# Mutations at the Interface between a Nanobody and a Thermoplasmata Sterol Binding Protein

The target was a sterol binding protein from Thermoplasmata: MTMEEQLRGLIDKFNKKMAEDEKMRDEVKHLTKTVNIDLDTEKYSFKLENAEIFDFSCTALNEADVVITSTPENLQKLLDKELRPMRAYLTKKITIKGKIQDLMFLKKFF

The starting binder was a nanobody: QVQLVEYGGGSVQAGGYLRLSCVASGSLSSFKIVGWYRQAPGKERELVASILDDDDIVYADSVKGRFTISRDNAKNTVYLQMNSLKPEDTAVYYCAAPRKNTFEFDYWGQGTQVTVSS

The predicted pose of the binder on its target:
């Protein structure tokens, strides 16, 4: 099983939440970012603009504003809530190339 | 350009306490994340505790309930209160922070030794 279906599910949940919750939307609506997710053998990308994620692809962009690097196993633990996002970052279970203001988006996405 | 310095290490008997300080030469309030890590001889560096500027706090399971991290931006200092110390807490303790606006921990102190005797 690849992470594609689960990532699409997360994107759908994020977009629904942003449409329904103005406060959460306001916290990220100023961000315009390209995102790569690199899981070694699986690569994904999407765009974030105006509190909406779109253009999901099973390929990486040549360059992205945010690059999240992990493994399918650790990403699965994040999705299953067995691993907290901040603990994953602090213990190097995920690596993030990006700006710290992207933290609000990342906390809401995962 | 930013320097982090740890203070407060030393030797103590099991069951004792120590308070570590991490003092920043620049403004500590400009850091969204500050953390304490430790490294025992022959082991990899591990997370102890971290605090974000919104006061979200993460502790390693091995120190929960015994250690407390806190922040005093007026003094440019992050503290680690270590109570109920055990010999397995013996390590060099480091404070660390990412560069402003990044996620990479690029600023590390030189470390302070904590030794807990049984």
């Amino acid at each position: 099983m690849t992470m594609e279906e689960q990532l699409r599910g997360l994107i759908d949940k994020f977009n629904k939440k942003m449409a329904e919750d103005e406060k959460m939307r306001d916290e990220v609506k100023h961000l315009t970012k390209t995102v790569n997710i690199d899981l070694d053998t699986e690569k994904y990308s999407f765009k974030l603009e105006n509190a909406e994620i779109f253009d999901f692809s099973c390929t990486a962009l040549n360059e992205a504003d945010v690059v999240i690097t992990s493994t399918p196993e650790n990403l699965q633990k994040l999705l299953d809530k067995e691993l907290r996002p901040m603990r994953a970052y602090l213990t190097k279970k995920i690596t993030i190339k990006g700006k710290i203001q992207d933290l609000m988006f990342l906390k809401k996405f995962f | 350009q930013v320097q982090l310095v740890e203070y407060g290490g030393g030797s103590v008997q099991a069951g004792g306490y120590l308070r570590l300080s991490c003092v920043a030469s620049g403004s500590l309030s400009s850091f969204k994340i500050v953390g304490w890590y430790r490294q025992a001889p022959g082991k990899e560096r591990e997370l102890v505790a971290s605090i974000l500027d919104d006061d979200d706090i993460v502790y390693a399971d091995s120190v929960k309930g015994r250690f407390t991290i806190s922040r005093d931006n007026a003094k440019n200092t992050v503290y680690l209160q270590m109570n109920s110390l055990k010999p397995e807490d013996t390590a060099v303790y480091y404070c660390a922070a990412p560069r402003k606006n990044t996620f990479e921990f690029d600023y590390w102190g030189q470390g302070t030794q904590v030794t807990v005797s049984s």

The effects on binding described here are plausible, but they, like the structures, were computed and never measured.

## The tip of CDR3 and its neighbours

The starting design served as the first incumbent, with residues numbered sequentially along each chain. The first candidate carried S50N/F103Y. In the incumbent, S50 in CDR2 packed against target L90, which lies in a helix. F103 in CDR3 was far more engaged: its backbone hydrogen-bonded to target Y89, and its ring packed against target Y89, I96, G98, K99, I100, L103 and L106. With S50N/F103Y, the binder was predicted to show a loss in affinity relative to the incumbent, which was retained. Neither new side chain had a reliable modelled position, so contacts could not be compared. One plausible reason is that tyrosine brought a polar hydroxyl to a largely hydrophobic site, though S50N may have contributed.

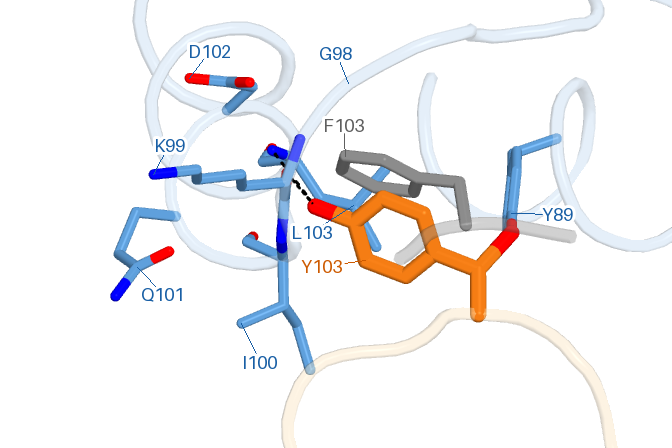
Close-up of F103Y, with the old side chain in gray, the new one in orange and target residues, including Y89, K99, I100 and L103, in blue. These views use one predicted model apiece and draw its polar contacts as dashes; only those that persist from model to model count as bonds in the text.

The next candidate carried D56E/F103L. D56, in CDR2, formed a salt bridge with target K107, while F103 held the broad set of contacts just described. Relative to the incumbent, D56E/F103L made the predicted interaction with the target stronger, and this candidate became the new incumbent. E56 kept the salt bridge with target K107 and also packed against target M86. L103 of the binder kept the backbone hydrogen bond to target Y89 and all the earlier packing except that on target L106, and binder I33 now reached target L103. The longer glutamate and the compact, hydrophobic leucine both appear to suit their surroundings, but the pair does not show which mattered more.

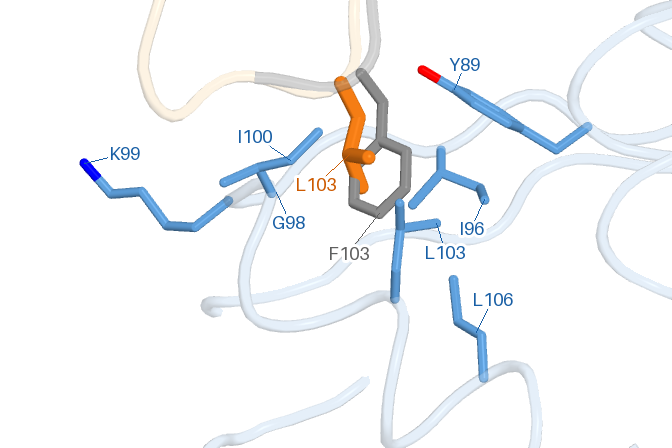
Close-up of F103L beside target residues Y89, I96, G98, K99, I100, L103 and L106.

The third candidate carried I33G/F105E. I33, in CDR1, packed against target Y89, I100 and L103, and F105, in CDR3, packed against target Y89 and L90. The I33G/F105E variant was predicted to engage the target far less strongly than the incumbent did, so the incumbent stayed. The model gave no trustworthy placement for either replacement. The likely reason is the loss of hydrophobic surface at both positions, glycine having no side chain and glutamate carrying a charge, but the two effects cannot be separated.

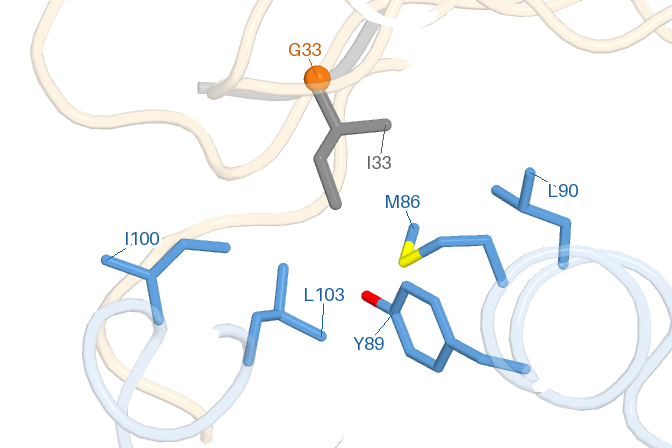
Close-up of I33G, laid onto the earlier design's pose, near target residues M86, Y89, L90, I100 and L103.

## The middle of CDR2 and the start of CDR3

The single mutation L52I came next. L52, in CDR2, packed against target M86, a helical residue. After L52I, the binder was predicted to show approximate parity in affinity with the incumbent, which was not replaced. I52 packed against the same methionine. Elsewhere, the backbones of binder N101 and target I100 gained a hydrogen bond, while binder D54 lost its salt bridge with target K107. Leucine and isoleucine are similar in size and equally hydrophobic, which probably explains why the exchange mattered so little.

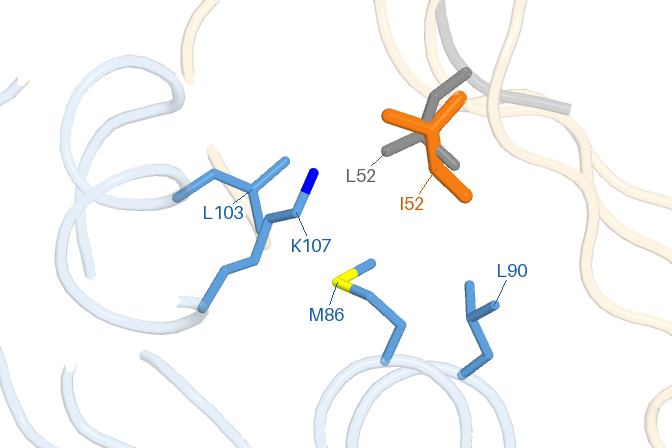
Close-up of L52I near target residues M86, L90, L103 and K107.

In the following candidate, P98Y altered the early part of CDR3, where P98 packed against target I100. Relative to the incumbent, P98Y made the predicted interaction much weaker, and the incumbent was kept. No dependable position emerged for the tyrosine. Its side chain is much larger than that of proline, and the space beside target I100 may not have accommodated it.

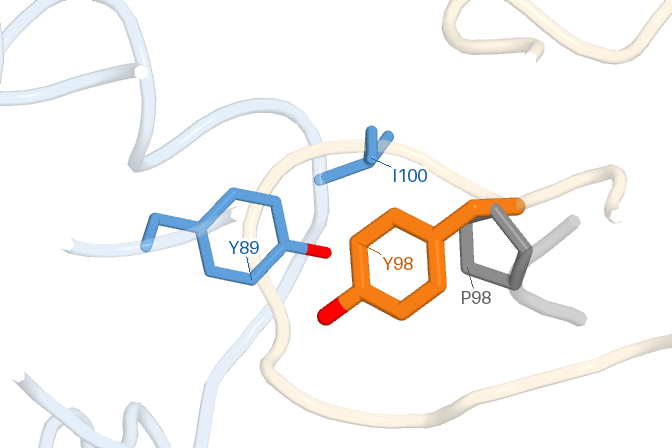
Close-up of P98Y, laid onto the earlier design's pose, near target residues Y89 and I100.

The same proline was changed again in P98K/N101S. P98 packed against target I100 as before, whereas N101, also in CDR3, made only marginal contact with target G98, K99 and I100. The P98K/N101S variant was predicted to engage the target far less strongly than the incumbent did, and it was not carried forward. Neither new residue could be placed with confidence. A charged lysine is a poor substitute for a side chain resting on isoleucine, which may account for much of the loss, although the contribution of N101S remains unknown.

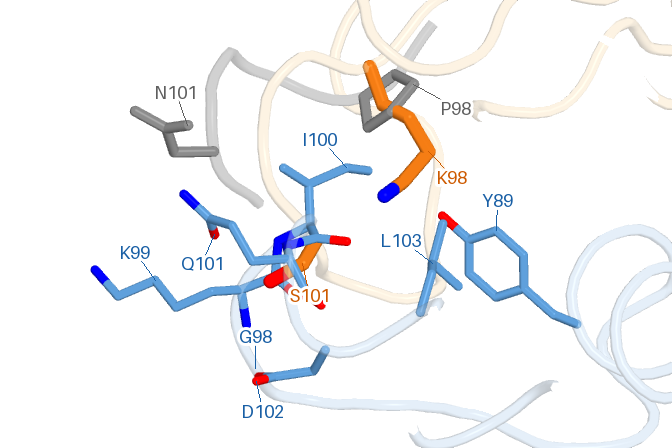
Close-up of P98K and N101S, laid onto the earlier design's pose, near target residues that include Y89, G98, K99, I100 and L103.

## CDR1 and CDR3 around target I100

Attention now moves to CDR1, where the next candidate carried K32G. K32 packed against target I100, a contact that a lysine can make through the long hydrocarbon part of its side chain. After K32G, the binder was predicted to show a large loss in affinity relative to the incumbent, which remained in place. The modelled pose was too uncertain to assign contacts to G32. Because glycine has no side chain, it could not replace the surface that lysine had offered to the isoleucine, and this is the simplest explanation.

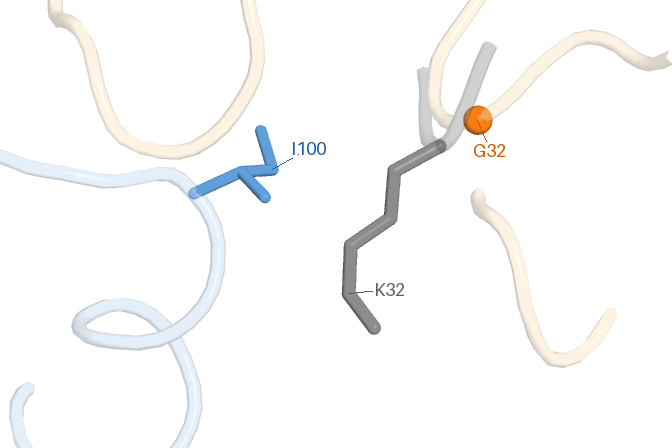
Close-up of K32G, laid onto the earlier design's pose, near target residue I100.

K32P/L103I then changed CDR1 and CDR3 together. K32 packed against target I100. Binder L103 hydrogen-bonded through its backbone to target Y89 and packed against target Y89, I96, G98, K99, I100 and L103. Relative to the incumbent, K32P/L103I made the predicted interaction weaker, and the incumbent was retained. P32 still packed against target I100, and I103 kept the backbone hydrogen bond but lost its own contact with that isoleucine. Binder I33 also lost target Y89 and L103, while E56 and the backbone of I57 gained contacts with target R84. The loss of hydrophobic packing may have outweighed these polar gains, though neither mutation can be held responsible alone.

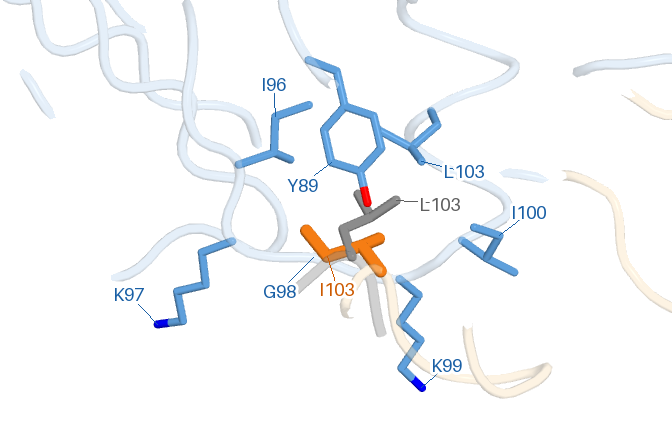
Close-up of L103I near target residues Y89, I96, K97, G98, K99, I100 and L103.

L103Y tested the CDR3 position by itself, starting from the same contacts of binder L103. The L103Y variant was predicted to engage the target less strongly than the incumbent did, and the incumbent stayed. Y103 kept every one of the leucine's contacts and added packing on target K97. Around it, binder I33 exchanged its contacts with target Y89 and L103 for one with L90, S50 lost target L90, and E56 and I57 again reached target R84. The tyrosine's own contacts therefore do not explain the loss. Its larger ring may have disturbed the neighbouring packing.

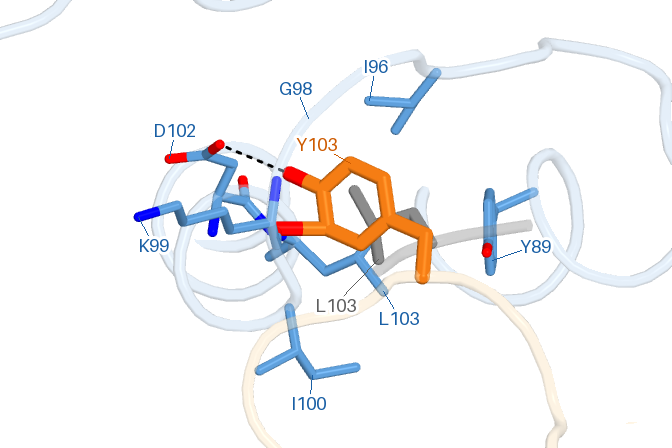
Close-up of L103Y near target residues Y89, I96, G98, K99, I100, D102 and L103.

I33E returned to CDR1, where I33 packed against target Y89, I100 and L103. After I33E, the binder was predicted to show a large loss in affinity relative to the incumbent, which was kept. No settled pose was obtained for E33. The probable reason is that a negative charge replaced a hydrophobic side chain among mostly hydrophobic target residues.

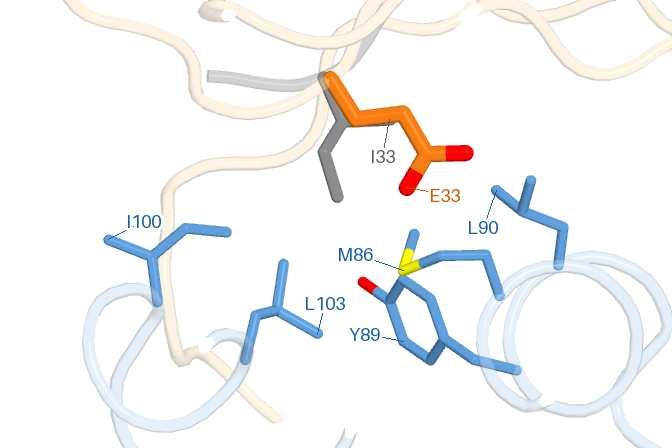
Close-up of I33E, laid onto the earlier design's pose, near target residues M86, Y89, L90, I100 and L103.

## The acidic edge of CDR2 and the hydrophobic contacts beside it

D54E lengthened an acidic side chain in CDR2. D54 formed a salt bridge with target K107. Relative to the incumbent, D54E made the predicted interaction neither clearly stronger nor clearly weaker, so the incumbent was not replaced. E54 had no lasting contact with the target, and binder I33 no longer packed against target L103. Binder E56 also paired with target K107, and that second acid may have compensated for the missing salt bridge.

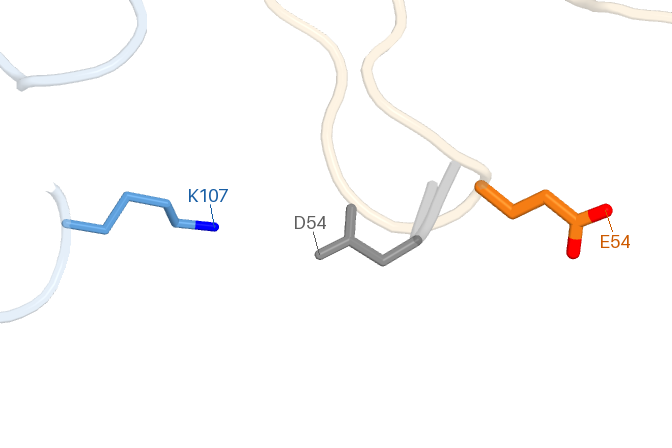
Close-up of D54E near target residue K107.

Two hydrophobic residues were changed in I33V/F105L. I33 packed against target Y89, I100 and L103, and F105 against target Y89 and L90. The I33V/F105L variant was predicted to engage the target far less strongly than the incumbent did, and it was set aside. Neither replacement had a pose that could be relied on. Both new side chains are hydrophobic but smaller, so reduced packing is a reasonable inference, but the contacts do not show why the loss was so large or which position caused it.

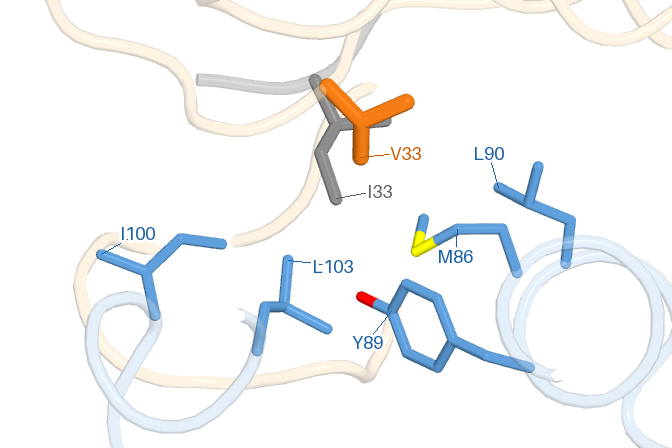
Close-up of I33V, laid onto the earlier design's pose, near target residues M86, Y89, L90, I100 and L103.

E56W replaced the neighbouring acid with a large aromatic residue. E56 packed against target M86 and formed a salt bridge with target K107. After E56W, the binder was predicted to show a loss in affinity relative to the incumbent, which stayed in place. W56 packed against both target residues, but its salt bridge was gone, as was the one between binder D54 and target K107. Binder I33 also lost target Y89 and L103. The positive charge of K107 was probably served better by an acid than by an uncharged ring.

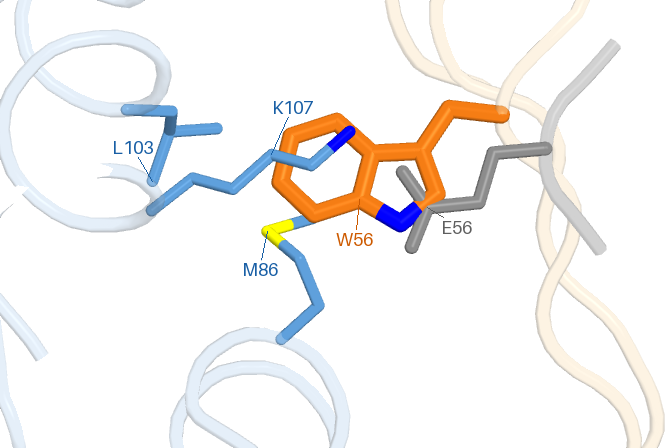
Close-up of E56W near target residues M86, L103 and K107.

L52R/E104K introduced two positive charges. L52 packed against target M86, while E104, in CDR3, had no lasting contact with the target. Relative to the incumbent, L52R/E104K made the predicted interaction much weaker, and the incumbent was retained. The new side chains had no well-defined positions in the model. Arginine put a charge where a hydrophobic residue had rested on methionine, which may be the main reason, although E104K was not tested separately.

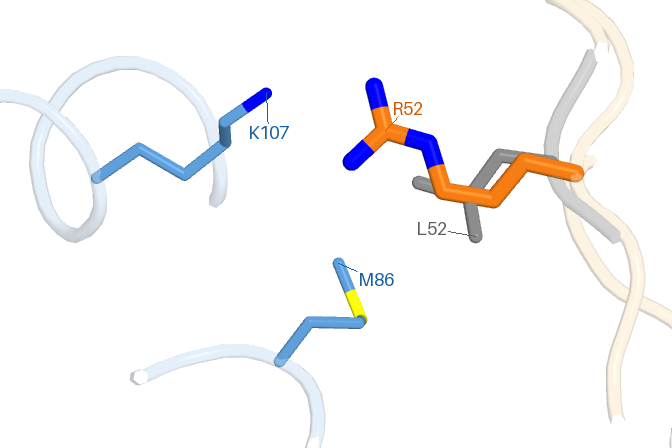
Close-up of L52R near target residues M86 and K107.

D53N changed a CDR2 residue that had no steady contact with the target. The D53N variant was predicted to engage the target far more strongly than the incumbent did, and it became the new incumbent. N53 packed against target I100, and binder L52 added target L90 to its contacts, although I33 lost target Y89 and L103. Removing the negative charge probably made the side chain easier to place beside an isoleucine. The modest change in contacts does not fully explain so large an effect.

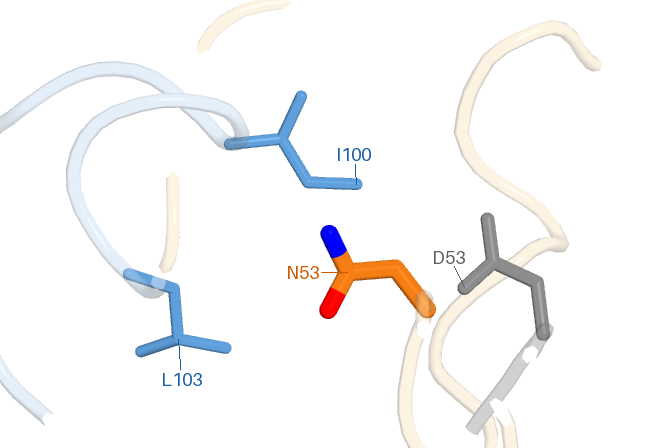
Close-up of D53N near target residues I100 and L103.

## The ends of the CDR3 loop

P98A/T102N altered two CDR3 residues that made only slight contact in the new incumbent, P98 with target Y89 and T102 with target G98. After P98A/T102N, the binder was predicted to show a large loss in affinity relative to the incumbent, which was kept. Neither replacement could be located reliably. The slight original contacts do not explain the size of the loss, and the pair leaves its source open.

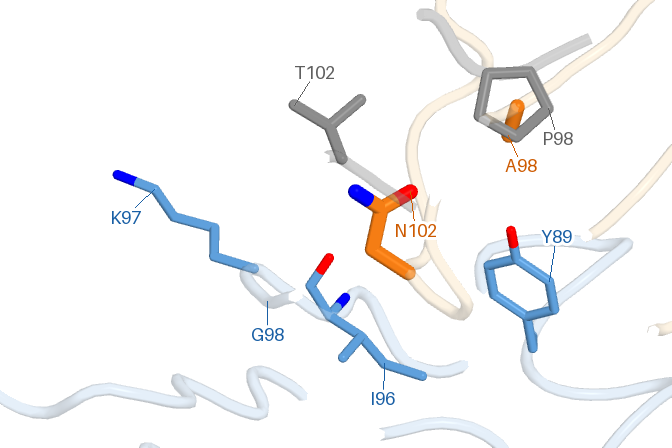
Close-up of P98A and T102N, laid onto the earlier design's pose, near target residues Y89, I96, K97 and G98.

K32A/P98A combined the same proline mutation with one in CDR1. K32 packed against target I100, and P98 lightly touched target Y89. Relative to the incumbent, K32A/P98A made the predicted interaction much weaker, and the incumbent remained. Again, the model gave no firm position for either residue. Alanine is too short to replace the lysine's reach over target I100, a likely factor, but the share due to P98A is unknown.

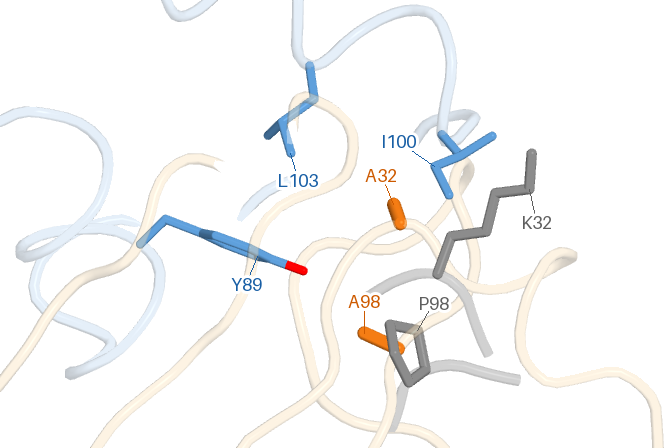
Close-up of K32A and P98A, laid onto the earlier design's pose, near target residues Y89, I100 and L103.

T102N was then examined alone, replacing the threonine that lightly touched target G98. The T102N variant was predicted to engage the target far less strongly than the incumbent did, and it was not adopted. N102 formed a hydrogen bond with target K99, binder I33 regained target Y89, and the backbones of binder L103 and target G98 also became hydrogen-bonded. Against these gains, L52 lost target L90 and N53 lost target I100. The larger, more polar asparagine may have shifted CDR3 at the expense of CDR2 packing, though the contacts do not settle the matter.

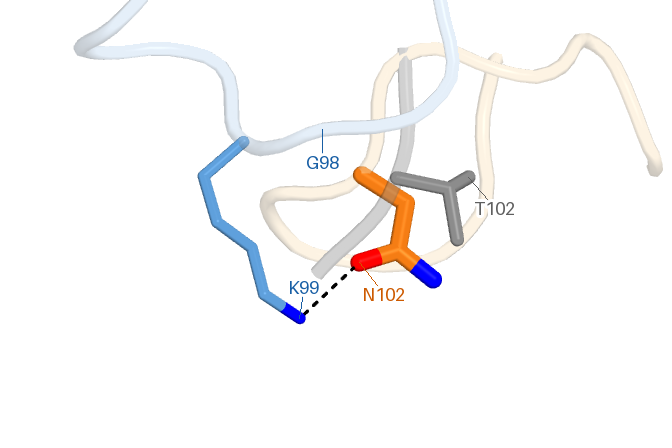
Close-up of T102N near target residues G98 and K99.

## The assembled interface and what this target wants

The overall best design was the incumbent carrying D53N/D56E/F103L, predicted to bind far more strongly than the starting design: QVQLVEYGGGSVQAGGYLRLSCVASGSLSSFKIVGWYRQAPGKERELVASILNDDEIVYADSVKGRFTISRDNAKNTVYLQMNSLKPEDTAVYYCAAPRKNTLEFDYWGQGTQVTVSS

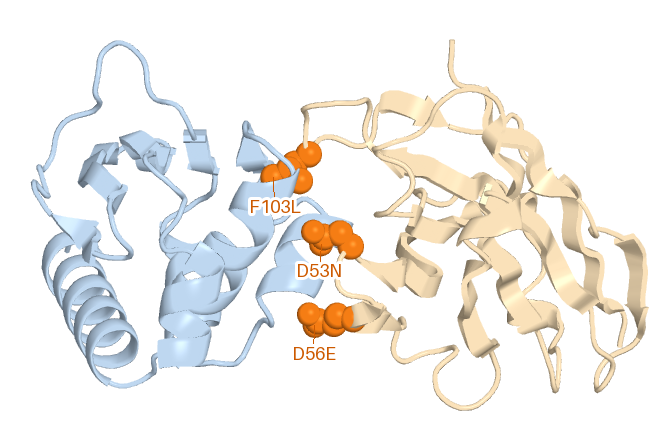
The whole final complex, with the target in pale blue, the binder in pale orange and the side chains that differ from the start as orange spheres.

The interface of this design was modelled with moderate confidence. Its centre is hydrophobic, and the predictions favor leucine at binder position 103, set among target Y89, I96, G98, K99, I100 and L103. Tyrosine there was predicted to be weaker on its own, and isoleucine was weaker alongside K32P. Beside it, the predictions favor I33 and F105. Glutamate at 33 was strongly disfavored alone, while the other changes at these two positions were made together and cannot be ranked separately.

In CDR2, position 52 wants an uncharged hydrophobic side chain against target M86. Leucine and isoleucine were predicted to be about equal, and arginine fared badly in a pair. Asparagine is favored over aspartate at 53, next to target I100. Target K107 wants an acidic partner: glutamate served at 56 where tryptophan did not, and position 54 tolerated either acid.

K32 is best kept for its reach over target I100, since glycine alone was predicted to cost much affinity. P98 and T102 are also best left unchanged, despite their slight contacts in the final design: P98Y and T102N were each strongly disfavored alone. Overall, the predictions advise against placing charge in the hydrophobic centre, trimming the side chain at position 32, or judging a CDR3 residue only by the contacts it makes.